The target is an antitoxin Xre/MbcA/ParS toxin-binding domain-containing protein from an unclassified Synechococcus.

Target sequence: MPSPLQWHEAPLAVRMDLLRRGVPANWLRQSEQAMTLTRSSLCNLLGLKVSTVNRKLLKRCLLNPDESERLMGLQHLIGQVEAVVRDCGDGSRFDAGRWLADWLQRPNRALGGDLPAEFMDTAVGREQVGRLIGAQRSGSYM

Starting binder sequence: SELFEKIDKSIDDLKEAYDEFKKAEKKGDKGAEKKYNKELDKLLDLMDEMQELYDKAKKEGDEEAVKRLEYYAKIRDKRVDAI

Co-folded model of the target and the binder:
């Protein structure tokens, strides 16, 4: 699986081509490890059914395009965190996956007190989470 | 051979864990799901080990090892499909 930063900075055409074909279900296991989440918690976060994911893991299959976008949308957000930390001058020892897992569970004022985690099951919700991550850096500029 | 025996045992253990999970599903037993996920991960790790042996055999041109691994992979996949 490409690193979060590699995926975040990958050309649009490369990302679209991979998502249209589907990504290996086994990449979800790597995200479980990166975020220190159980399979059930990660599936719930992304709106994936554990039974569907487990069957695809067992069969060594690709996720379908929708499932792939959910997983790789999360990878993109982790990469965005890594890019923000790098741009602030010290990203070499920052655990972006762990930080994001914790941050997603914190009430957010811009969401009316809702958790960012509640927005992770749709593409538009993940885009809003991305804007919130960007705003944390931009808050220093505004 | 030793790897194939481990895979065979892991498939049996996974079948058992799946049966226990299905029985416990209407009781809300989350421990049974965790056990199934753990047994699935054990099998997936063994399959990754087998894939590494396959990739090495192909790179080294060991045609006999490649044929043996491909033959077992068909048997393994048929047993996995039965779960």
């Amino acid at each position: 699986m490409p690193s979060p930063l590699q995926w975040h900075e990958a050309p649009l055409a490369v990302r679209m081509d991979l998502l249209r074909r589907g990504v290996p279900a086994n990449w979800l296991r790597q995200s479980e490890q990166a975020m220190t989440l159980t399979r059930s918690s990660l599936c719930n976060l992304l709106g994936l059914k554990v039974s569907t994911v487990n069957r695809k893991l067992l069969k060594r299959c690709l996720l379908n395009p929708d499932e792939s976008e959910r997983l790789m949308g999360l990878q993109h957000l982790i990469g965005q965190v890594e890019a923000v930390v790098r741009d602030c001058g010290d990203g070499s020892r920052f655990d972006a996956g762990r930080w994001l897992a914790d941050w997603l569970q914190r009430p957010n004022r811009a969401l009316g007190g809702d958790l960012p985690a509640e927005f992770m099951d749709t593409a538009v919700g993940r885009e809003q989470v991305g804007r919130l991550i960007g705003a944390q850096r931009s808050g220093s500029y505004m | 051979s030793e790897l194939f025996e481990k895979i065979d045992k892991s498939i049996d253990d996974l079948k058992e864990a799946y049966d226990e999970f299905k029985k416990a599903e209407k009781k809300g037993d989350k421990g049974a799901e965790k056990k199934y996920n753990k047994e699935l991960d054990k099998l997936l790790d063994l399959m990754d080990e087998m894939q590494e042996l396959y990739d090495k055999a192909k790179k080294e041109g060991d045609e006999e090892a490649v044929k043996r691994l491909e033959y077992y992979a068909k048997i393994r996949d048929k047993r996995v499909d039965a779960i």

All structures and changes in binding described here were computed, with none measured in an experiment.

## Variant 1: position 44

The first mutation was L to F at position 44, in the binder's second helix, where the leucine rested against the target's R29 and L57. Computed binding went down sharply, and the starting design remained the running best. The variant could not be placed on the target with any confidence. Phenylalanine is hydrophobic too, but its rigid ring was probably too bulky for the space.

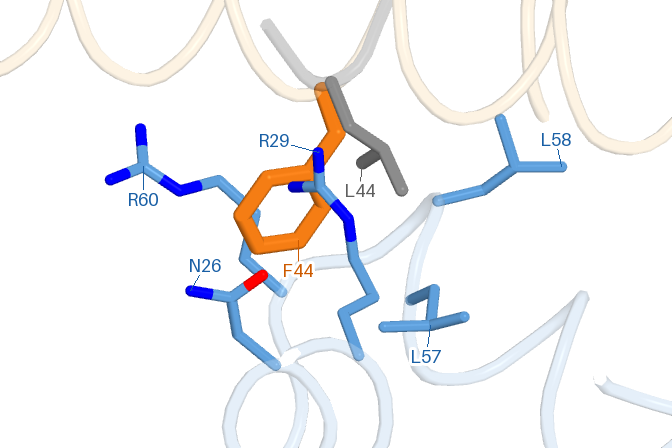
L to F at position 44 near the target's R29, L57 and L58, with the old side chain in gray, the new one in orange and target residues in blue. Each close-up shows one of several predicted models, with close polar atoms joined by dashes; the text counts only contacts that most of the models share.

## Variant 2: position 41

One turn back along the same helix, D41 formed salt bridges with the target's R29 and R39. Changing D to Y at position 41 gave a far poorer predicted binder, which was dropped. No reliable bound arrangement emerged. A neutral tyrosine cannot balance the arginines' positive charge, and that was likely much of the problem.

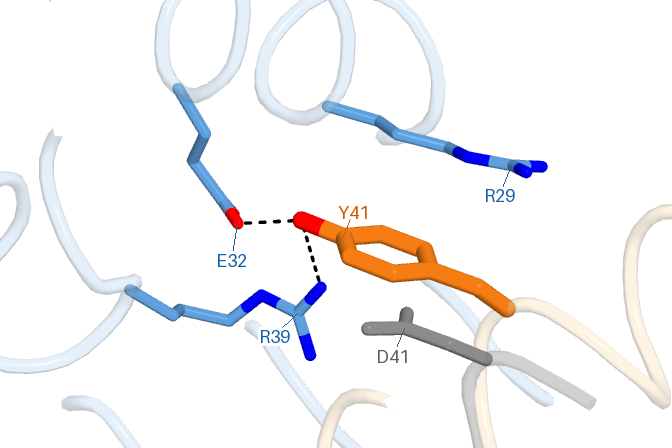
D to Y at position 41, with the target's R29, E32 and R39.

## Variant 3: position 80

In the binder's third helix, V80 lay against the target's L58. With V to W at position 80, predicted affinity was much lower, so valine stayed. The tryptophan still touched L58 and also reached the target's K59. Those contacts do not explain the loss, though such a large side chain may have kept the surrounding surfaces from fitting closely.

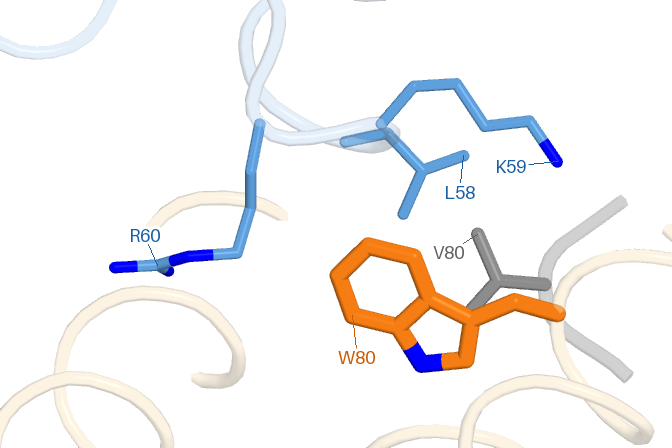
V to W at position 80, beside the target's L58, K59 and R60.

## Variant 4: position 41

This variant changed D to G at position 41, removing the side chain that paired with the target's R29 and R39. Computed binding fell steeply, and the mutation was discarded. As with tyrosine, there was no dependable model of the complex. Large and tiny replacements faring alike pointed to the missing carboxylate, although glycine can also destabilize a helix.

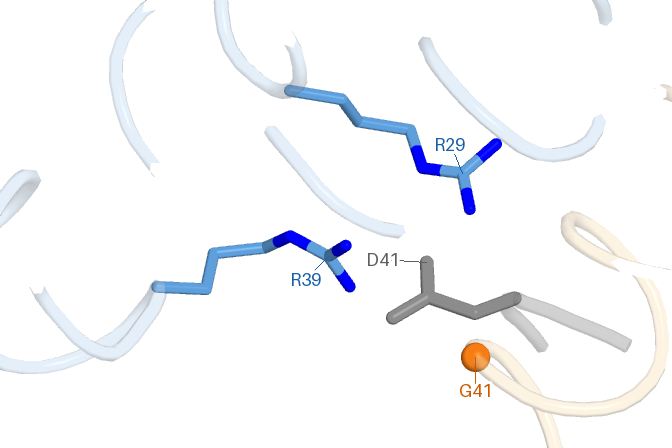
D to G at position 41, with the target's R29 and R39.

## Variant 5: position 9

K9, in the binder's first helix, had no consistent contact with the target. Reversing its charge, K to D at position 9, left predicted affinity about the same, and the running best kept its lysine. The aspartate found no steady partner either. This position was presumably too far from the interface for its charge to matter much.

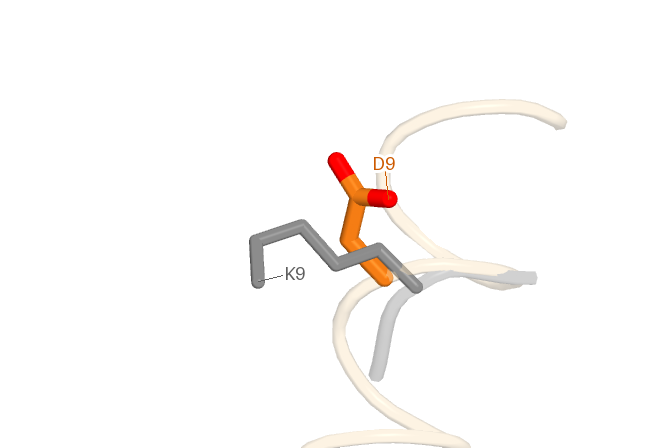
K to D at position 9, with no target residue near enough to draw.

## Variant 6: position 36

Next came Y to H at position 36, where the tyrosine in the binder's second helix leaned on the target's N54. The result was a poorer predicted binder and was not kept. Histidine made no lasting contact with the target, and the binder settled in a different orientation. The smaller, more polar ring may have offered too little surface to hold this part of the helix in place.

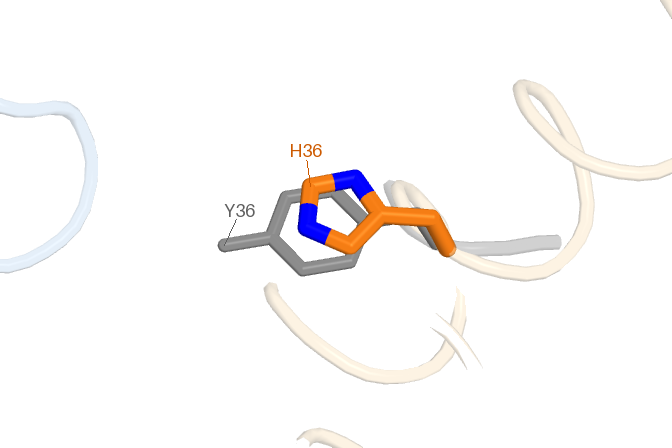
Y to H at position 36, with the old binder overlaid on the variant and no target residue close enough to show.

## Variant 7: position 48

D48, farther along the second helix, formed a salt bridge with the target's R29. The mutation was D to Y at position 48. Computed binding went up, and this variant became the running best.

The tyrosine gave up the salt bridge and lay against the target's N26. Since the binder's D41 and D45 already paired with R29, another negative charge there may have been worth less than the packing surface of an aromatic ring.

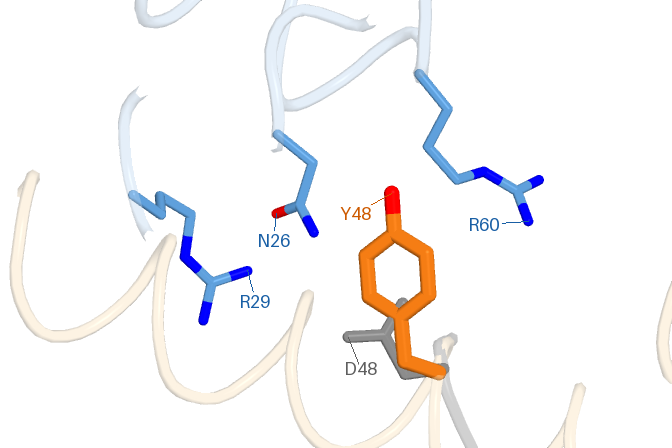
D to Y at position 48, near the target's N26, R29 and R60.

## Variant 8: position 44

With Y48 now in the binder, L to F at position 44 was tried again, replacing the leucine that touched the target's R29 and L57. Predicted affinity was far lower than for the running best, and leucine was retained. Once more the complex could not be modelled convincingly. The tyrosine one turn away had apparently done nothing to make room for a ring here.

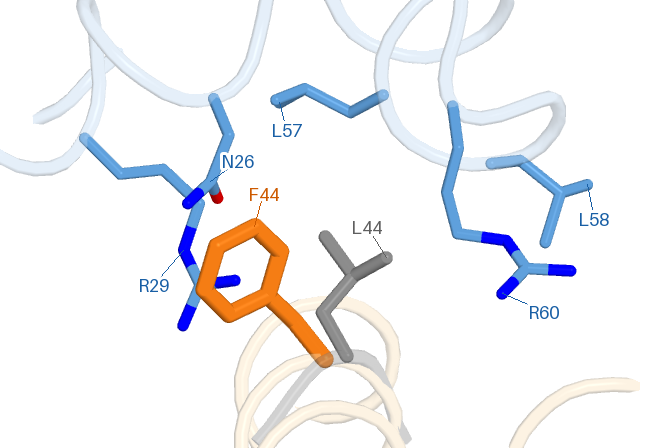
L to F at position 44, overlaid on the earlier design's placement, with the target's R29, L57 and L58.

## Variant 9: position 47

The binder's M47, also in the second helix, sat against the target's R60. Substituting M to W at position 47 produced a much poorer predicted binder, so the running best stood.

Tryptophan touched both L58 and R60, and the backbone of the binder's V80 gained a hydrogen bond to the target's K59. However, the binder's Y48 lost its contact with N26. The stiff indole may have disturbed its neighbors where flexible methionine could adapt, but the contacts alone hardly account for so large a drop.

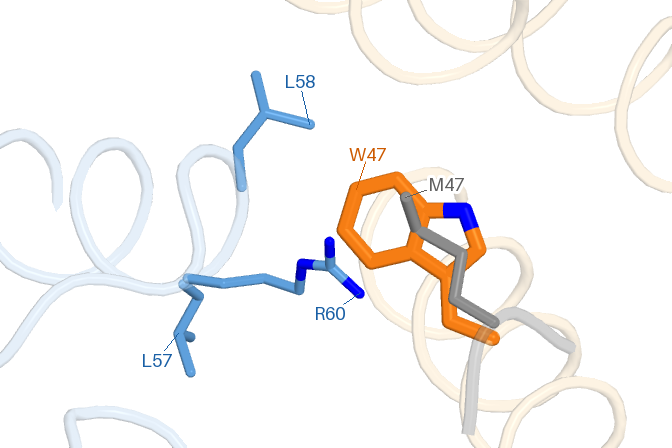
M to W at position 47, with the target's L57, L58 and R60.

## Variant 10: position 41

In the running best, D41 paired with the target's R29 and R39 while also lying near the like-charged E32. The mutation D to N at position 41 preserved its approximate shape and removed its charge. Computed binding went down a long way, and the variant was set aside.

Its position on the target was again uncertain. Because asparagine is so similar in size, this was the clearest sign that the charge mattered. Any relief from repulsion by E32 seemed small beside the loss of the arginine pairings.

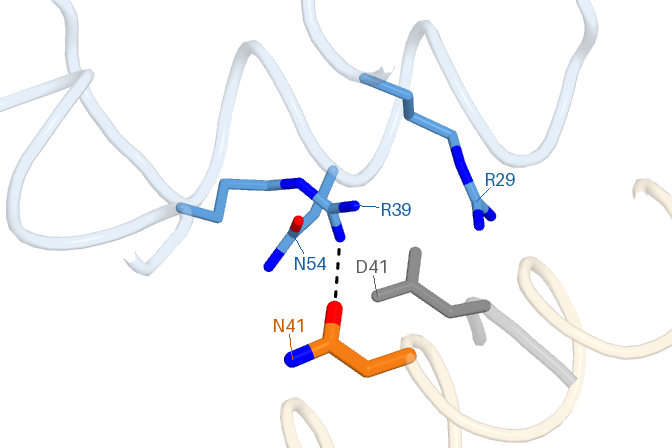
D to N at position 41, with the target's R29, R39 and N54.

## Variant 11: position 45

D45 in the binder's second helix also formed a salt bridge with the target's R29. After D to H at position 45, predicted affinity was lower, and the aspartate stayed.

Histidine had no steady target contact, and the binder shifted. Its Y18 met the target's R55, and its E33 gained a salt bridge with K49 and a hydrogen bond to S51. Meanwhile its Y36 left the target's N54, and its L40 left L57 and L58. A mostly neutral histidine probably could not hold R29, letting the helix slide away from its hydrophobic contacts.

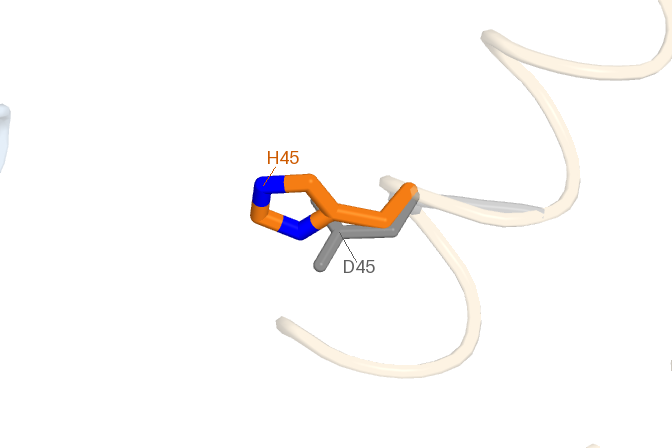
D to H at position 45, with the old binder overlaid on the variant and no target residue within drawing range.

## Variant 12: position 40

The binder's L40, in the second helix, nestled against the target's N54, L57 and L58. Shortening it, L to V at position 40, gave a better predicted binder that took over as the running best, still carrying Y48.

Valine kept N54 and L58 but no longer reached L57. Elsewhere, the binder's L14 met the target's L58, its E33 formed a hydrogen bond to S40, and its Y36 touched S51. Binder Y48 lost its contact with N26, and binder D81 lost its salt bridge with K59. The smaller hydrophobic side chain may have let the first two helices settle more snugly against the target, outweighing those losses.

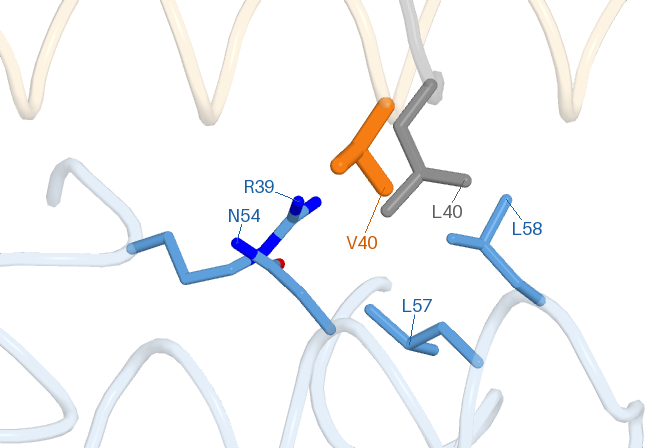
L to V at position 40, among the target's R39, N54, L57 and L58.

## Variant 13: position 45

The mutation D to E at position 45 lengthened an acidic side chain that paired with the target's R29. Computed binding was essentially unchanged, and the running best kept D45.

Glutamate maintained the salt bridge. The binder's Y36 also touched the target's V50, and its Y48 formed hydrogen bonds to N26 and R29, with no clear predicted benefit. Taken with the histidine variant, this suggested that charge mattered more than exact length at position 45.

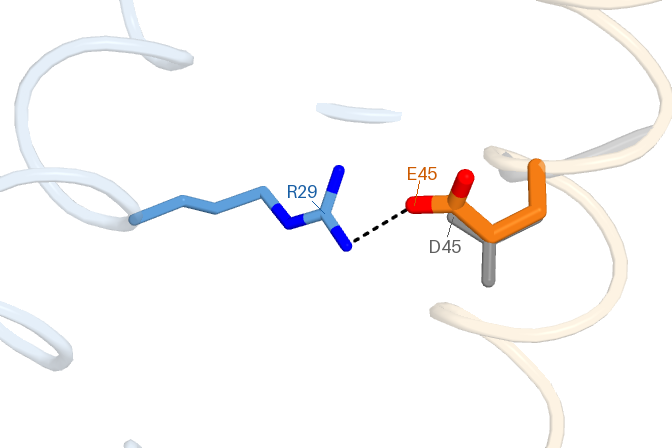
D to E at position 45, facing the target's R29.

## Variant 14: position 81

Near the end of the binder's third helix, D81 by now only grazed the target's K59. With D to E at position 81, predicted affinity held roughly level, and the mutation was not carried forward. Despite its longer reach, glutamate also just brushed K59. Neither acid seemed to contribute much at this edge of the interface.

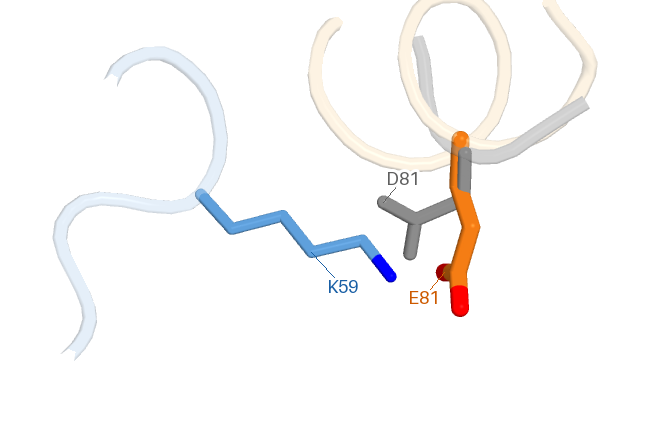
D to E at position 81, near the target's K59.

## Variant 15: position 41

This variant made the same lengthening, D to E at position 41, where the binder's aspartate bridged the target's R29 and R39. Computed binding went down, so D41 remained.

Glutamate formed neither salt bridge and made only glancing contact with the target's R39, V50 and N54. The binder shifted: its E33 traded the target's S40 and V50 for S51, its N37 met V50, and its Y36 lost N54. Charge alone was apparently not enough here, and the extra methylene probably put the carboxylate out of register with the arginines.

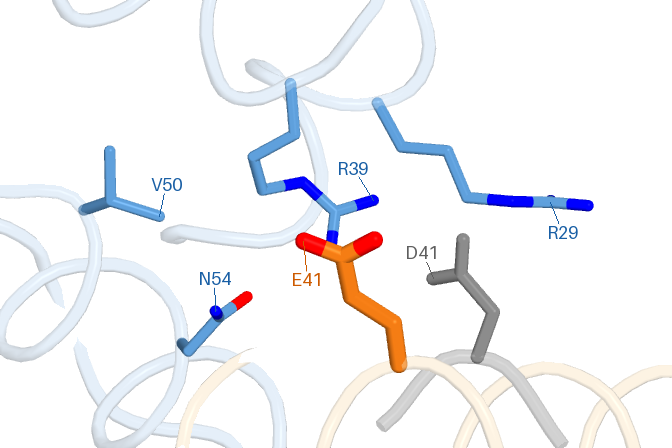
D to E at position 41, with the target's R29, R39, V50 and N54.

## Variant 16: position 43

L43, in the binder's second helix, pressed against the target's L58. The mutation L to F at position 43 made for a far poorer predicted binder and was rejected. Phenylalanine still touched L58, but the binder's L44 lost its own contact with that residue, and its Y36 came away from the target's S51. The ring likely acted as a wedge in a closely packed patch.

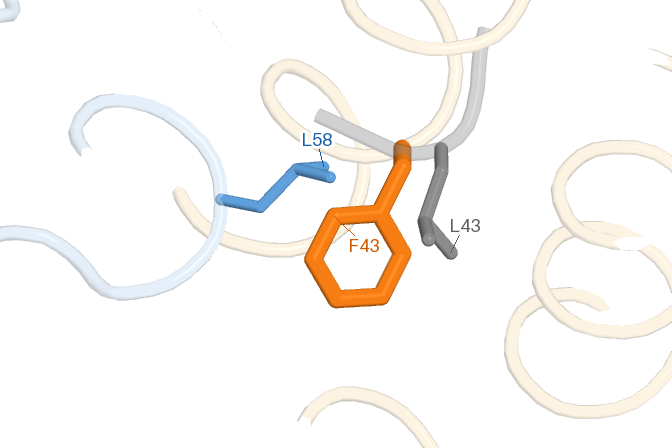
L to F at position 43, against the target's L58.

## What this target wants

The best design overall was variant 12, which carried D to Y at position 48 and L to V at position 40. Its predicted affinity was much higher than that of the starting design, and its interface was modelled with confidence.

Final binder sequence: SELFEKIDKSIDDLKEAYDEFKKAEKKGDKGAEKKYNKEVDKLLDLMYEMQELYDKAKKEGDEEAVKRLEYYAKIRDKRVDAI

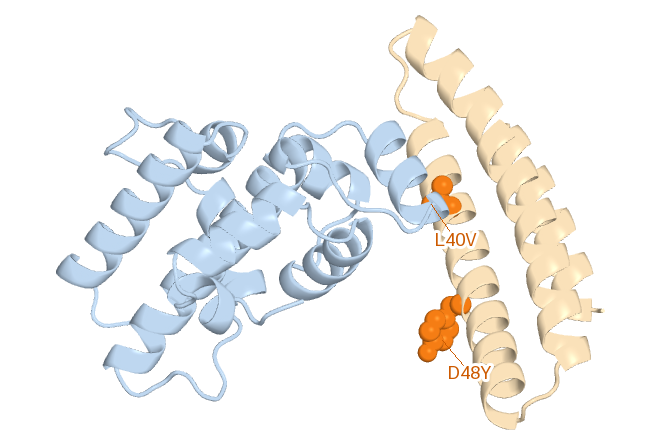
The final complex, with the target in pale blue, the binder in pale orange and the side chains that differ from the start as orange spheres.

The predictions favor a binder that meets the target's arginines with well-placed acids. Binder position 41, between R29 and R39, did best with aspartate, and even glutamate lowered computed binding. Position 45 accepted either acid opposite R29. Position 48 did better with tyrosine than aspartate, although the tyrosine had no steady target contact in the final design, so its role is uncertain.

Around the target's L57 and L58, the predictions favor modest aliphatic side chains. The binder's L14, V40, L43, L44 and V80 all gathered on L58, and valine outperformed leucine at position 40. Bulky rings are the thing to avoid here, since phenylalanine at 43 or 44 and tryptophan at 47 or 80 each cut predicted affinity sharply.

Beside that patch, the predictions favor tyrosine over histidine at binder position 36, against the target's S51 and N54. The final model also had hydrogen bonds from the binder's E33 and N37 to the target's S40, from Y18 to R55 and from Q51 to R60, though those binder positions were never varied. The mutations tried at positions 9 and 81 made little difference, leaving the acids at 41 and 45 and a close, uncrowded fit around L58 as the main features to preserve.